Edits to a nanobody against a bacterial DUF370 domain-containing protein

The target is a bacterial DUF370 domain-containing protein.

Target sequence: MNKQNRQNISYSMISVGFKNMVARNRIVAVISPHSRPVRILINEAKNGNKLVDATLGKKTKSVVVMDSDHVVLSSNTVDTITQRIQDSNFDDE

Starting nanobody, numbered sequentially along the chain: QVQLQESGGGLVQAGGSLRLSCAASGSDFIILIAGWYRQAPGKEREFVAGITRVGITRYADSVKGRFTISRDNAKNTVYLQMNSLKPEDTAVYYCAVRVFGLSSSSLDDPGAYNYWGQGTQVTVSS

Computed backbone of the complex, before any changes:
């Protein structure tokens, strides 16, 4: 993979824990799991077969909402994932 | 329920700037996406700008480079900074949001938004 291809892949992909990656440009929100509206969102995704559990059984610390309506549970904190999103966009700033 | 209140509109000379604000209020909600639309007299409502909760933005071609959308998630407030204003920007500007409950996440699809403000007038004189 040449340098441009590696940069494009790294720029557009965000780790949500372990070996799970999501496309940066498809992330809608990164939210704490602790409030009622987020629990409702998780339940709706579960019932619609759009819940992705990327925690590997660890405590859920963040909820990532995708533009496909998929909801990804992550054991990384909101701050960690948010920082990864911001770092992946630094070439344009 | 969620209520949206726009502010910051008014009369401005061509080449000038305005900053619109949209404050969302209510109980127990999260804004997933937010956007600004505008409607000039006799025209259809058109997309201006949209932003996801993580800060990914999209702009109509007619405003790229002149307008900047932003949001403050802690204040549940959405902003539109409008620079280099032209008479063609004269319209009523509407804030729109999607709060939890998913159906579409396309920023330029008006059907993606489930709450709309009442609008604020922006008038750009030459």

All structures and binding effects described here are computed predictions, not measurements.

The first candidate is R53F/F100M. Binder R53 in CDR2 forms a backbone hydrogen bond with target V28 and rests against target A29, while binder F100 in CDR3 meets target P37. If tested, it is expected to come out behind the starting design, which remains the current lead. No reliable pose emerges, so neither edit can be singled out.

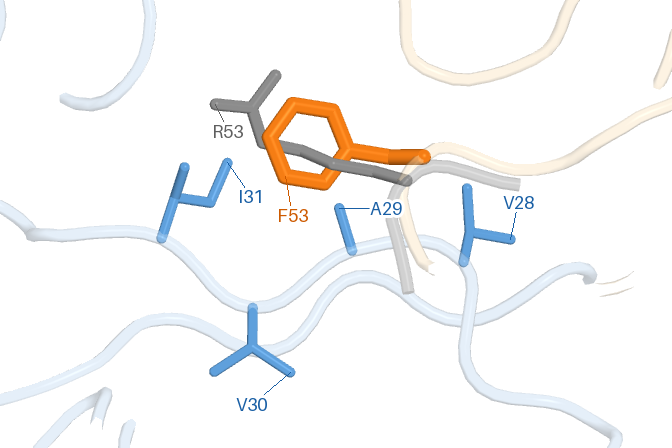
R53F near target V28, A29 and I31, with the old side chain gray, the new one orange and target residues blue. Dashes in these pictures mark polar contacts in a single prediction; only those that persist from model to model count as bonds in the text.

I56R/D109E changes a CDR2 isoleucine lying against target N25 and a CDR3 aspartate with no lasting contact. Under these edits the predicted interface becomes stronger, and both are carried forward. R56 adds a hydrogen bond to the target N25 backbone, binder L102 reaches target V71, and E109 stays unengaged. Arginine's long reach and hydrogen-bond donors plausibly explain the gain.

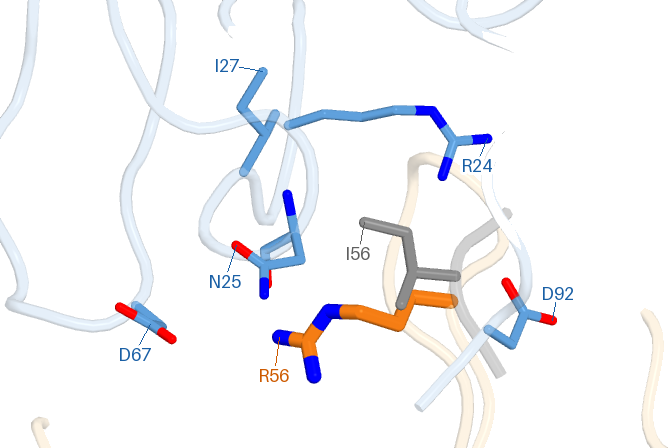
I56R near target R24, N25 and I27.

F100R/G101L/L107M alters CDR3, where F100 now only grazes target P37, G101 brushes target L41 and E44, and L107 has no stable partner. Should the binder carry these edits, its predicted affinity rises sharply, making this the current lead. R100 forms a salt bridge with target E44. L101 nestles among target L41, E44, A45, D69 and V71 and hydrogen-bonds to E44 through backbone, while M107 remains free.

Elsewhere, binder D28 trades target P37 for a salt bridge with target R36, binder R98 pairs with target D69, and binder I33 meets target V28. Binder L102 loses target L41 and E44. Leucine filling space that glycine left empty, together with matched charges, probably drives the improvement.

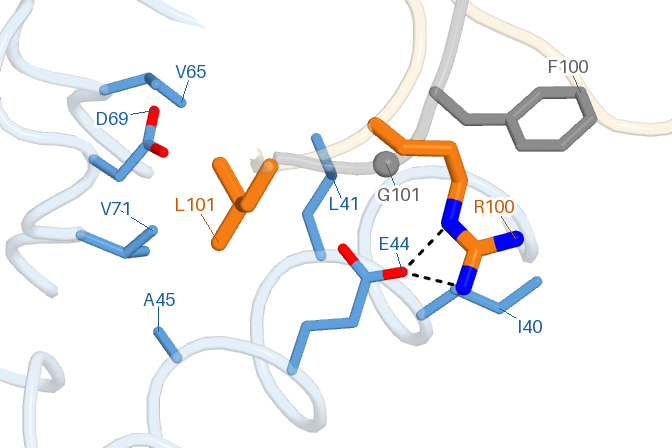
G101L and F100R near target L41, E44, A45 and V71.

S104G/S106G/D108S replaces a CDR3 serine that skims target D67 and D69, plus two residues without steady contacts. This variant is predicted to bind much worse than the current lead. It has no dependable pose, and the sparse original contacts do not explain why.

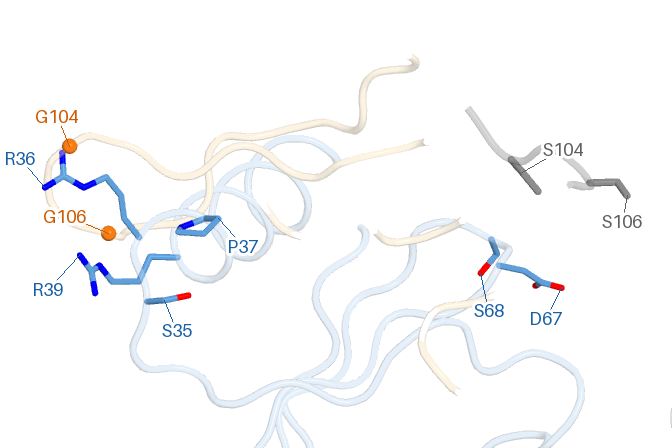
S104G and S106G on the earlier design's pose, near target R36, D67 and S68.

In F29L/L32F/R53K, CDR1 residue F29 lightly touches target P37, and L32 sits against target L41 and V65. Binder R53 contacts target V28, A29 and now I31. In a test, this candidate should fall far behind the current lead. Its placement is uncertain, though phenylalanine may crowd a hydrophobic site that accommodates leucine.

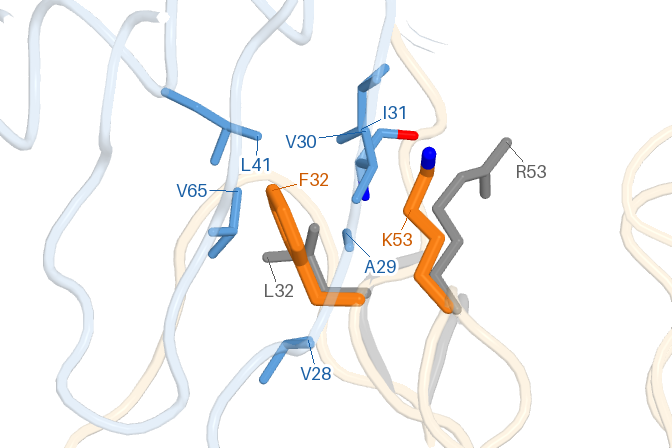
L32F and R53K on the earlier design's pose, near target A29, I31, L41 and V65.

R58E/S104G/A112G changes two residues with no steady contact, in CDR2 and CDR3, and again the serine beside target D67 and D69. The modelled interface strengthens, and this becomes the current lead. G104 makes a backbone hydrogen bond to target D69, binder R98 loses its bridge to that residue, and E58 and G112 stay unengaged. Glycine's flexibility may let the loop turn its backbone toward the aspartate. The earlier loss with S104G therefore probably involved its companion edits.

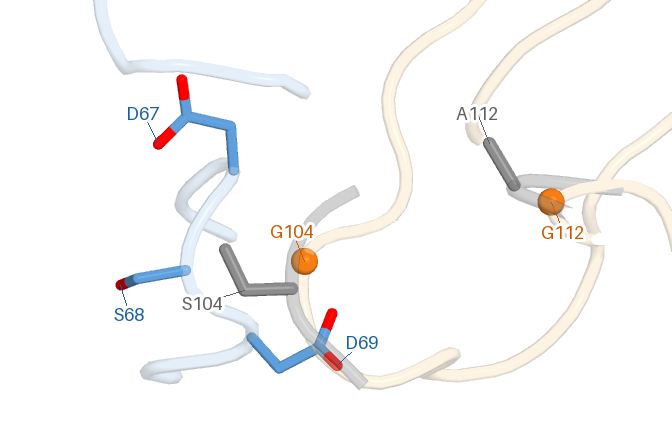
S104G and A112G with target D67, S68 and D69.

R53K/R100N/L101W combines lysine at the target V28 strand with two CDR3 edits. In the current lead, R100 only grazes target L41 and E44, whereas L101 is packed between that helix and target D69 and V71. With these edits, affinity is predicted to fall steeply. K53 keeps the backbone bond but loses target I31, N100 and W101 make only glancing contacts, and binder L102 loses a backbone bond to target D69. Tryptophan seems too large for the leucine's site.

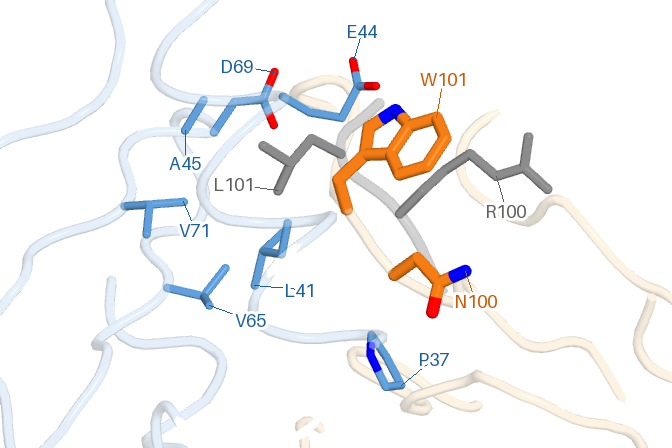
L101W and R100N near target P37, L41, E44 and V71.

D28G/L32I/L101Y alters the binder's salt bridge to target R36, its contact with target L41 and V65, and the leucine beside target A45 and V71. The prediction for this variant is much poorer binding. No trustworthy pose results; lost charge pairing and poorer hydrophobic fit are both possible causes.

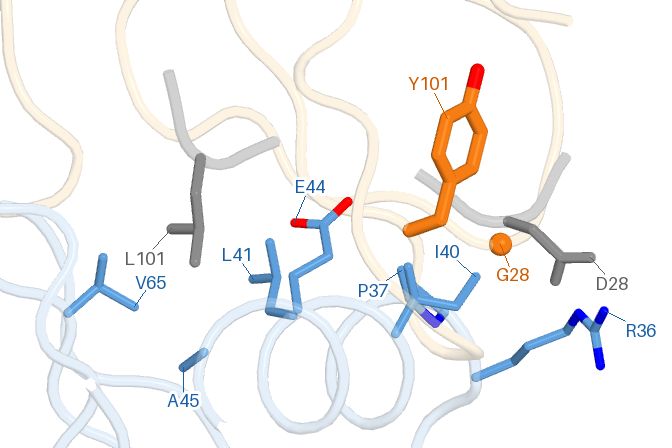
L101Y and D28G on the earlier design's pose, near target R36, L41 and E44.

D28R/R56K reverses the charge facing target R36 and shortens the residue that bonds to the target N25 backbone. If tested, it should trail the current lead by a wide margin. The model cannot place it reliably. Two facing arginines could repel, and lysine may not reproduce the hydrogen bond.

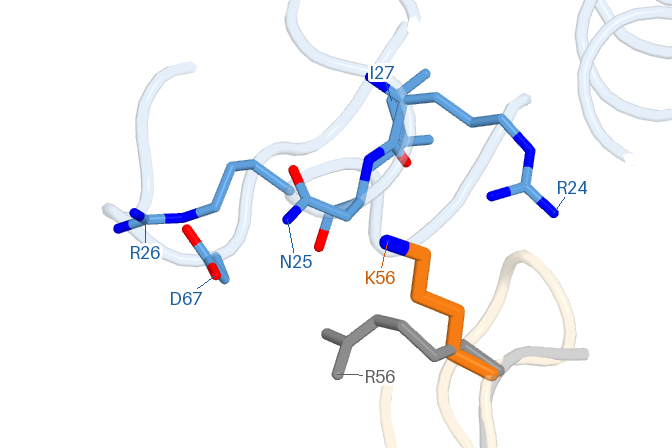
R56K on the earlier design's pose, near target R24, N25 and I27.

D28A/L32F/R53K changes the binder residues facing target R36, target L41 and V65, and the target V28 strand, respectively. Under these edits the computed interface becomes far weaker, with no settled pose. L32F/R53K has now accompanied two large losses, so the missing acid need not be the sole cause.

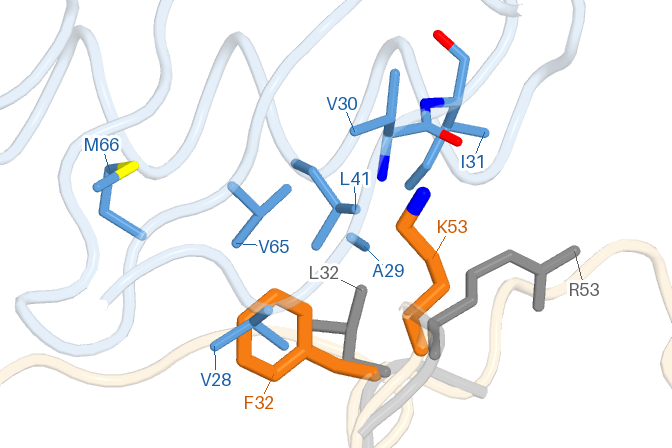
L32F and R53K on the earlier design's pose, near target V28, I31, L41 and V65.

R100M/S103G/G104A replaces the arginine grazing target L41 and E44 and two CDR3 residues that make backbone bonds to target D69. Should the binder carry them, its expected affinity drops greatly. The pose is unresolved, but adding and removing glycines could distort the loop around D69.

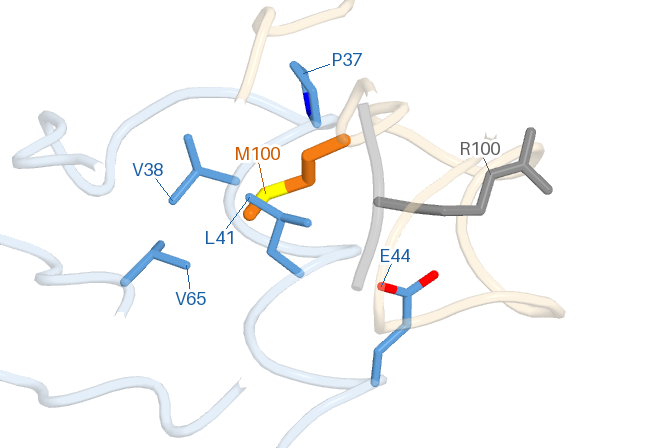
R100M on the earlier design's pose, near target P37, L41 and E44.

F29L/R100T/L101R changes the binder's light contacts with target P37, L41 and E44, along with the closely packed leucine. This variant is modelled to bind far worse. No credible pose is found. Despite the nearby acids, a long charged side chain at 101 may suit the hydrophobic target L41, A45 and V71 poorly.

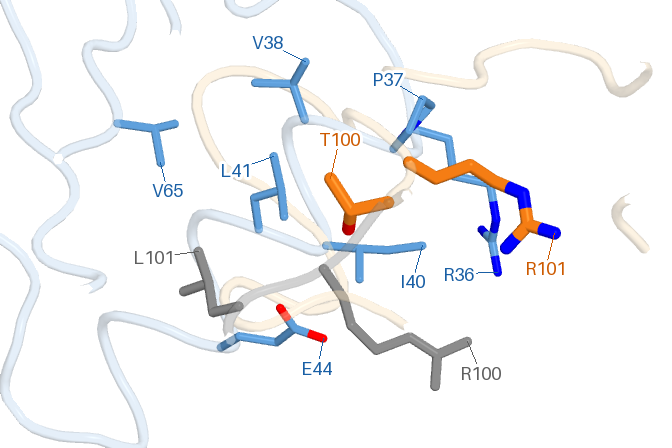
L101R and R100T on the earlier design's pose, near target L41, E44 and V65.

R56I/R100F/G104S restores three starting residues at positions that contact target N25, E44 and D69, respectively. If tested, it is expected to finish well behind the current lead. Its pose is uncertain. The loss is consistent with at least one of those earlier edits mattering, without showing which.

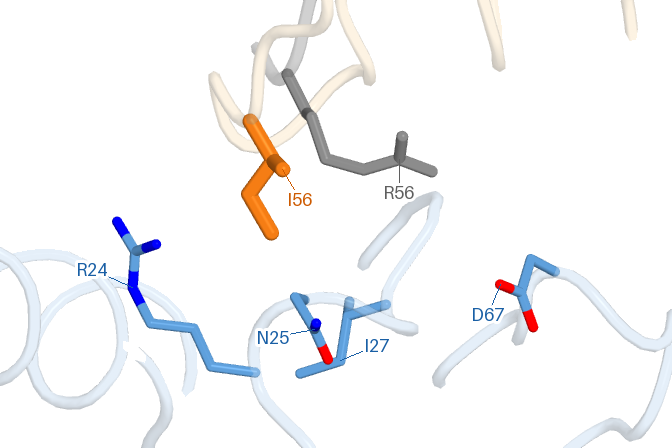
R56I near target R24, N25 and I27.

R100G/S105G/G112A removes the arginine side chain that brushes target L41 and E44 and changes two CDR3 residues lacking steady contacts. The predicted interface weakens greatly. The binder shifts, I33 leaves target V28, and L102 and S103 lose their backbone bonds to target D69. None of the new residues holds the target, suggesting an indirect effect through loop shape.

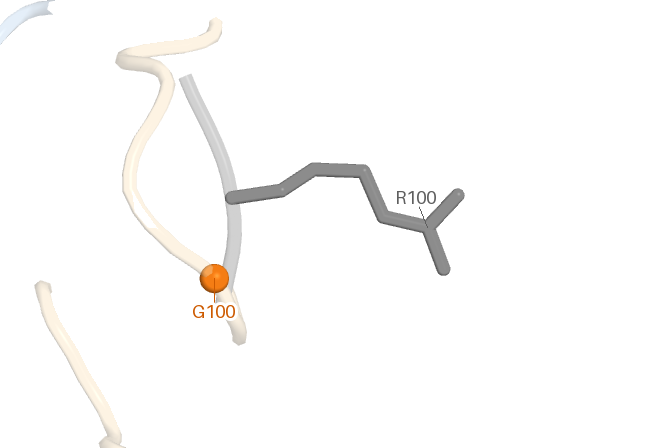
R100G with the old binder laid onto the new pose and no target residue near enough to draw.

D28G/L101Y replaces the acid paired with target R36 and the leucine against target L41, A45 and V71. With this pair, predicted affinity falls sharply, and no reliable pose remains. L32I was thus not needed for the earlier loss, although these two edits remain unseparated.

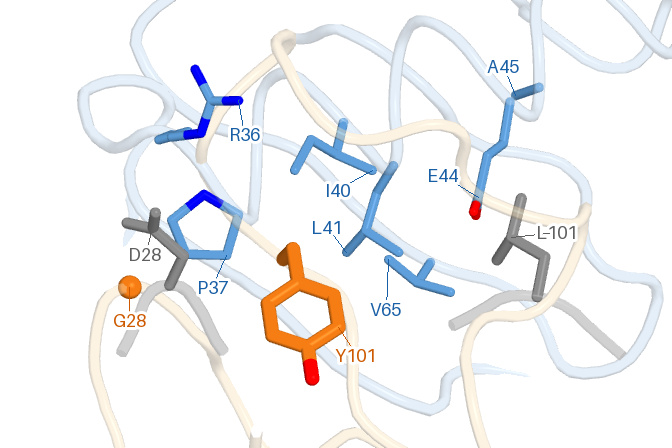
L101Y and D28G on the earlier design's pose, near target R36, L41 and A45.

D28E/L32W/V54G lengthens the acid at target R36 and enlarges the residue at target L41 and V65. It also strips a CDR2 valine that lies against target I27, V28 and A29 and shares a backbone bond with V28. This variant is expected to bind much worse. Without a dependable pose, crowding at 32 and lost packing at 54 are only possible explanations.

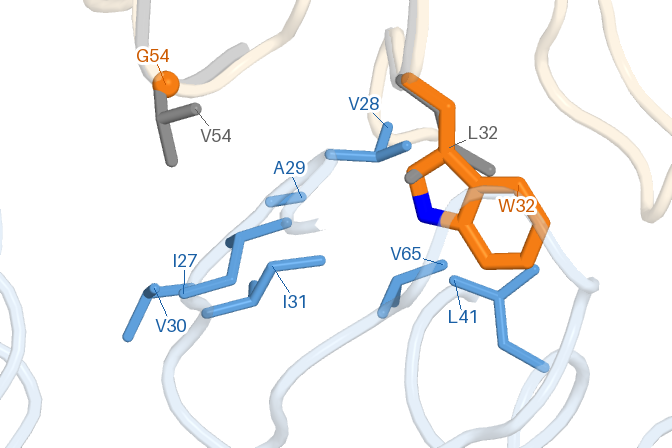
L32W and V54G on the earlier design's pose, near target I27, V28, L41 and V65.

R53Y/R100G replaces the binder arginines at the target V28 strand and beside target E44. In a test, it should come out behind the current lead. Y53 preserves the contacts with target V28, A29 and I31, and G100 still skims target L41 and E44. Binder R56 gains a bond to the target I27 backbone and R98 regains target D69, but I33 loses target V28 and L102 loses its D69 bond. Both losses also appeared in the other R100G candidate, hinting that the arginine helps position the loops.

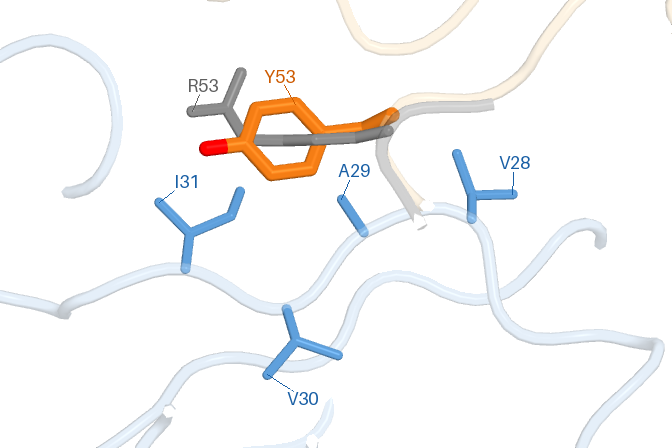
R53Y near target V28, A29 and I31.

The best design overall carries I56R/R58E/F100R/G101L/S104G/L107M/D109E/A112G. It is predicted to bind far better than the starting nanobody, with a confidently modelled interface.

Final sequence: QVQLQESGGGLVQAGGSLRLSCAASGSDFIILIAGWYRQAPGKEREFVAGITRVGRTEYADSVKGRFTISRDNAKNTVYLQMNSLKPEDTAVYYCAVRVRLLSGSSMDEPGGYNYWGQGTQVTVSS

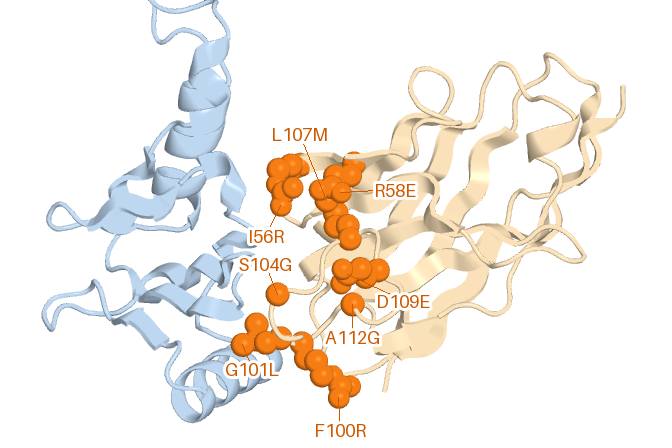
The final complex, with the target pale blue, the binder pale orange and side chains that differ from the start as orange spheres.

The predictions favor a binder that covers the target's hydrophobic surface with moderately sized aliphatic side chains: L101 at target L41, A45 and V71, L32 at target L41 and V65, I30 at target I31 and P37, and I33 and V54 at target V28. Backbone hydrogen bonds join binder R53 and V54 to target V28, and binder residues 102 to 104 to target D69, with glycine preferred at 104. They also favor an aspartate at binder 28 facing target R36, an arginine at 56 reaching target N25, and keeping the arginines at 53 and 100.

Since every candidate combines edits, individual preferences remain inferences. The predictions argue against aromatics at binder 32 or 101, positive charge at 101, loss or reversal of the charge at 28, and loosening or reshaping the CDR3 segment that holds target D69.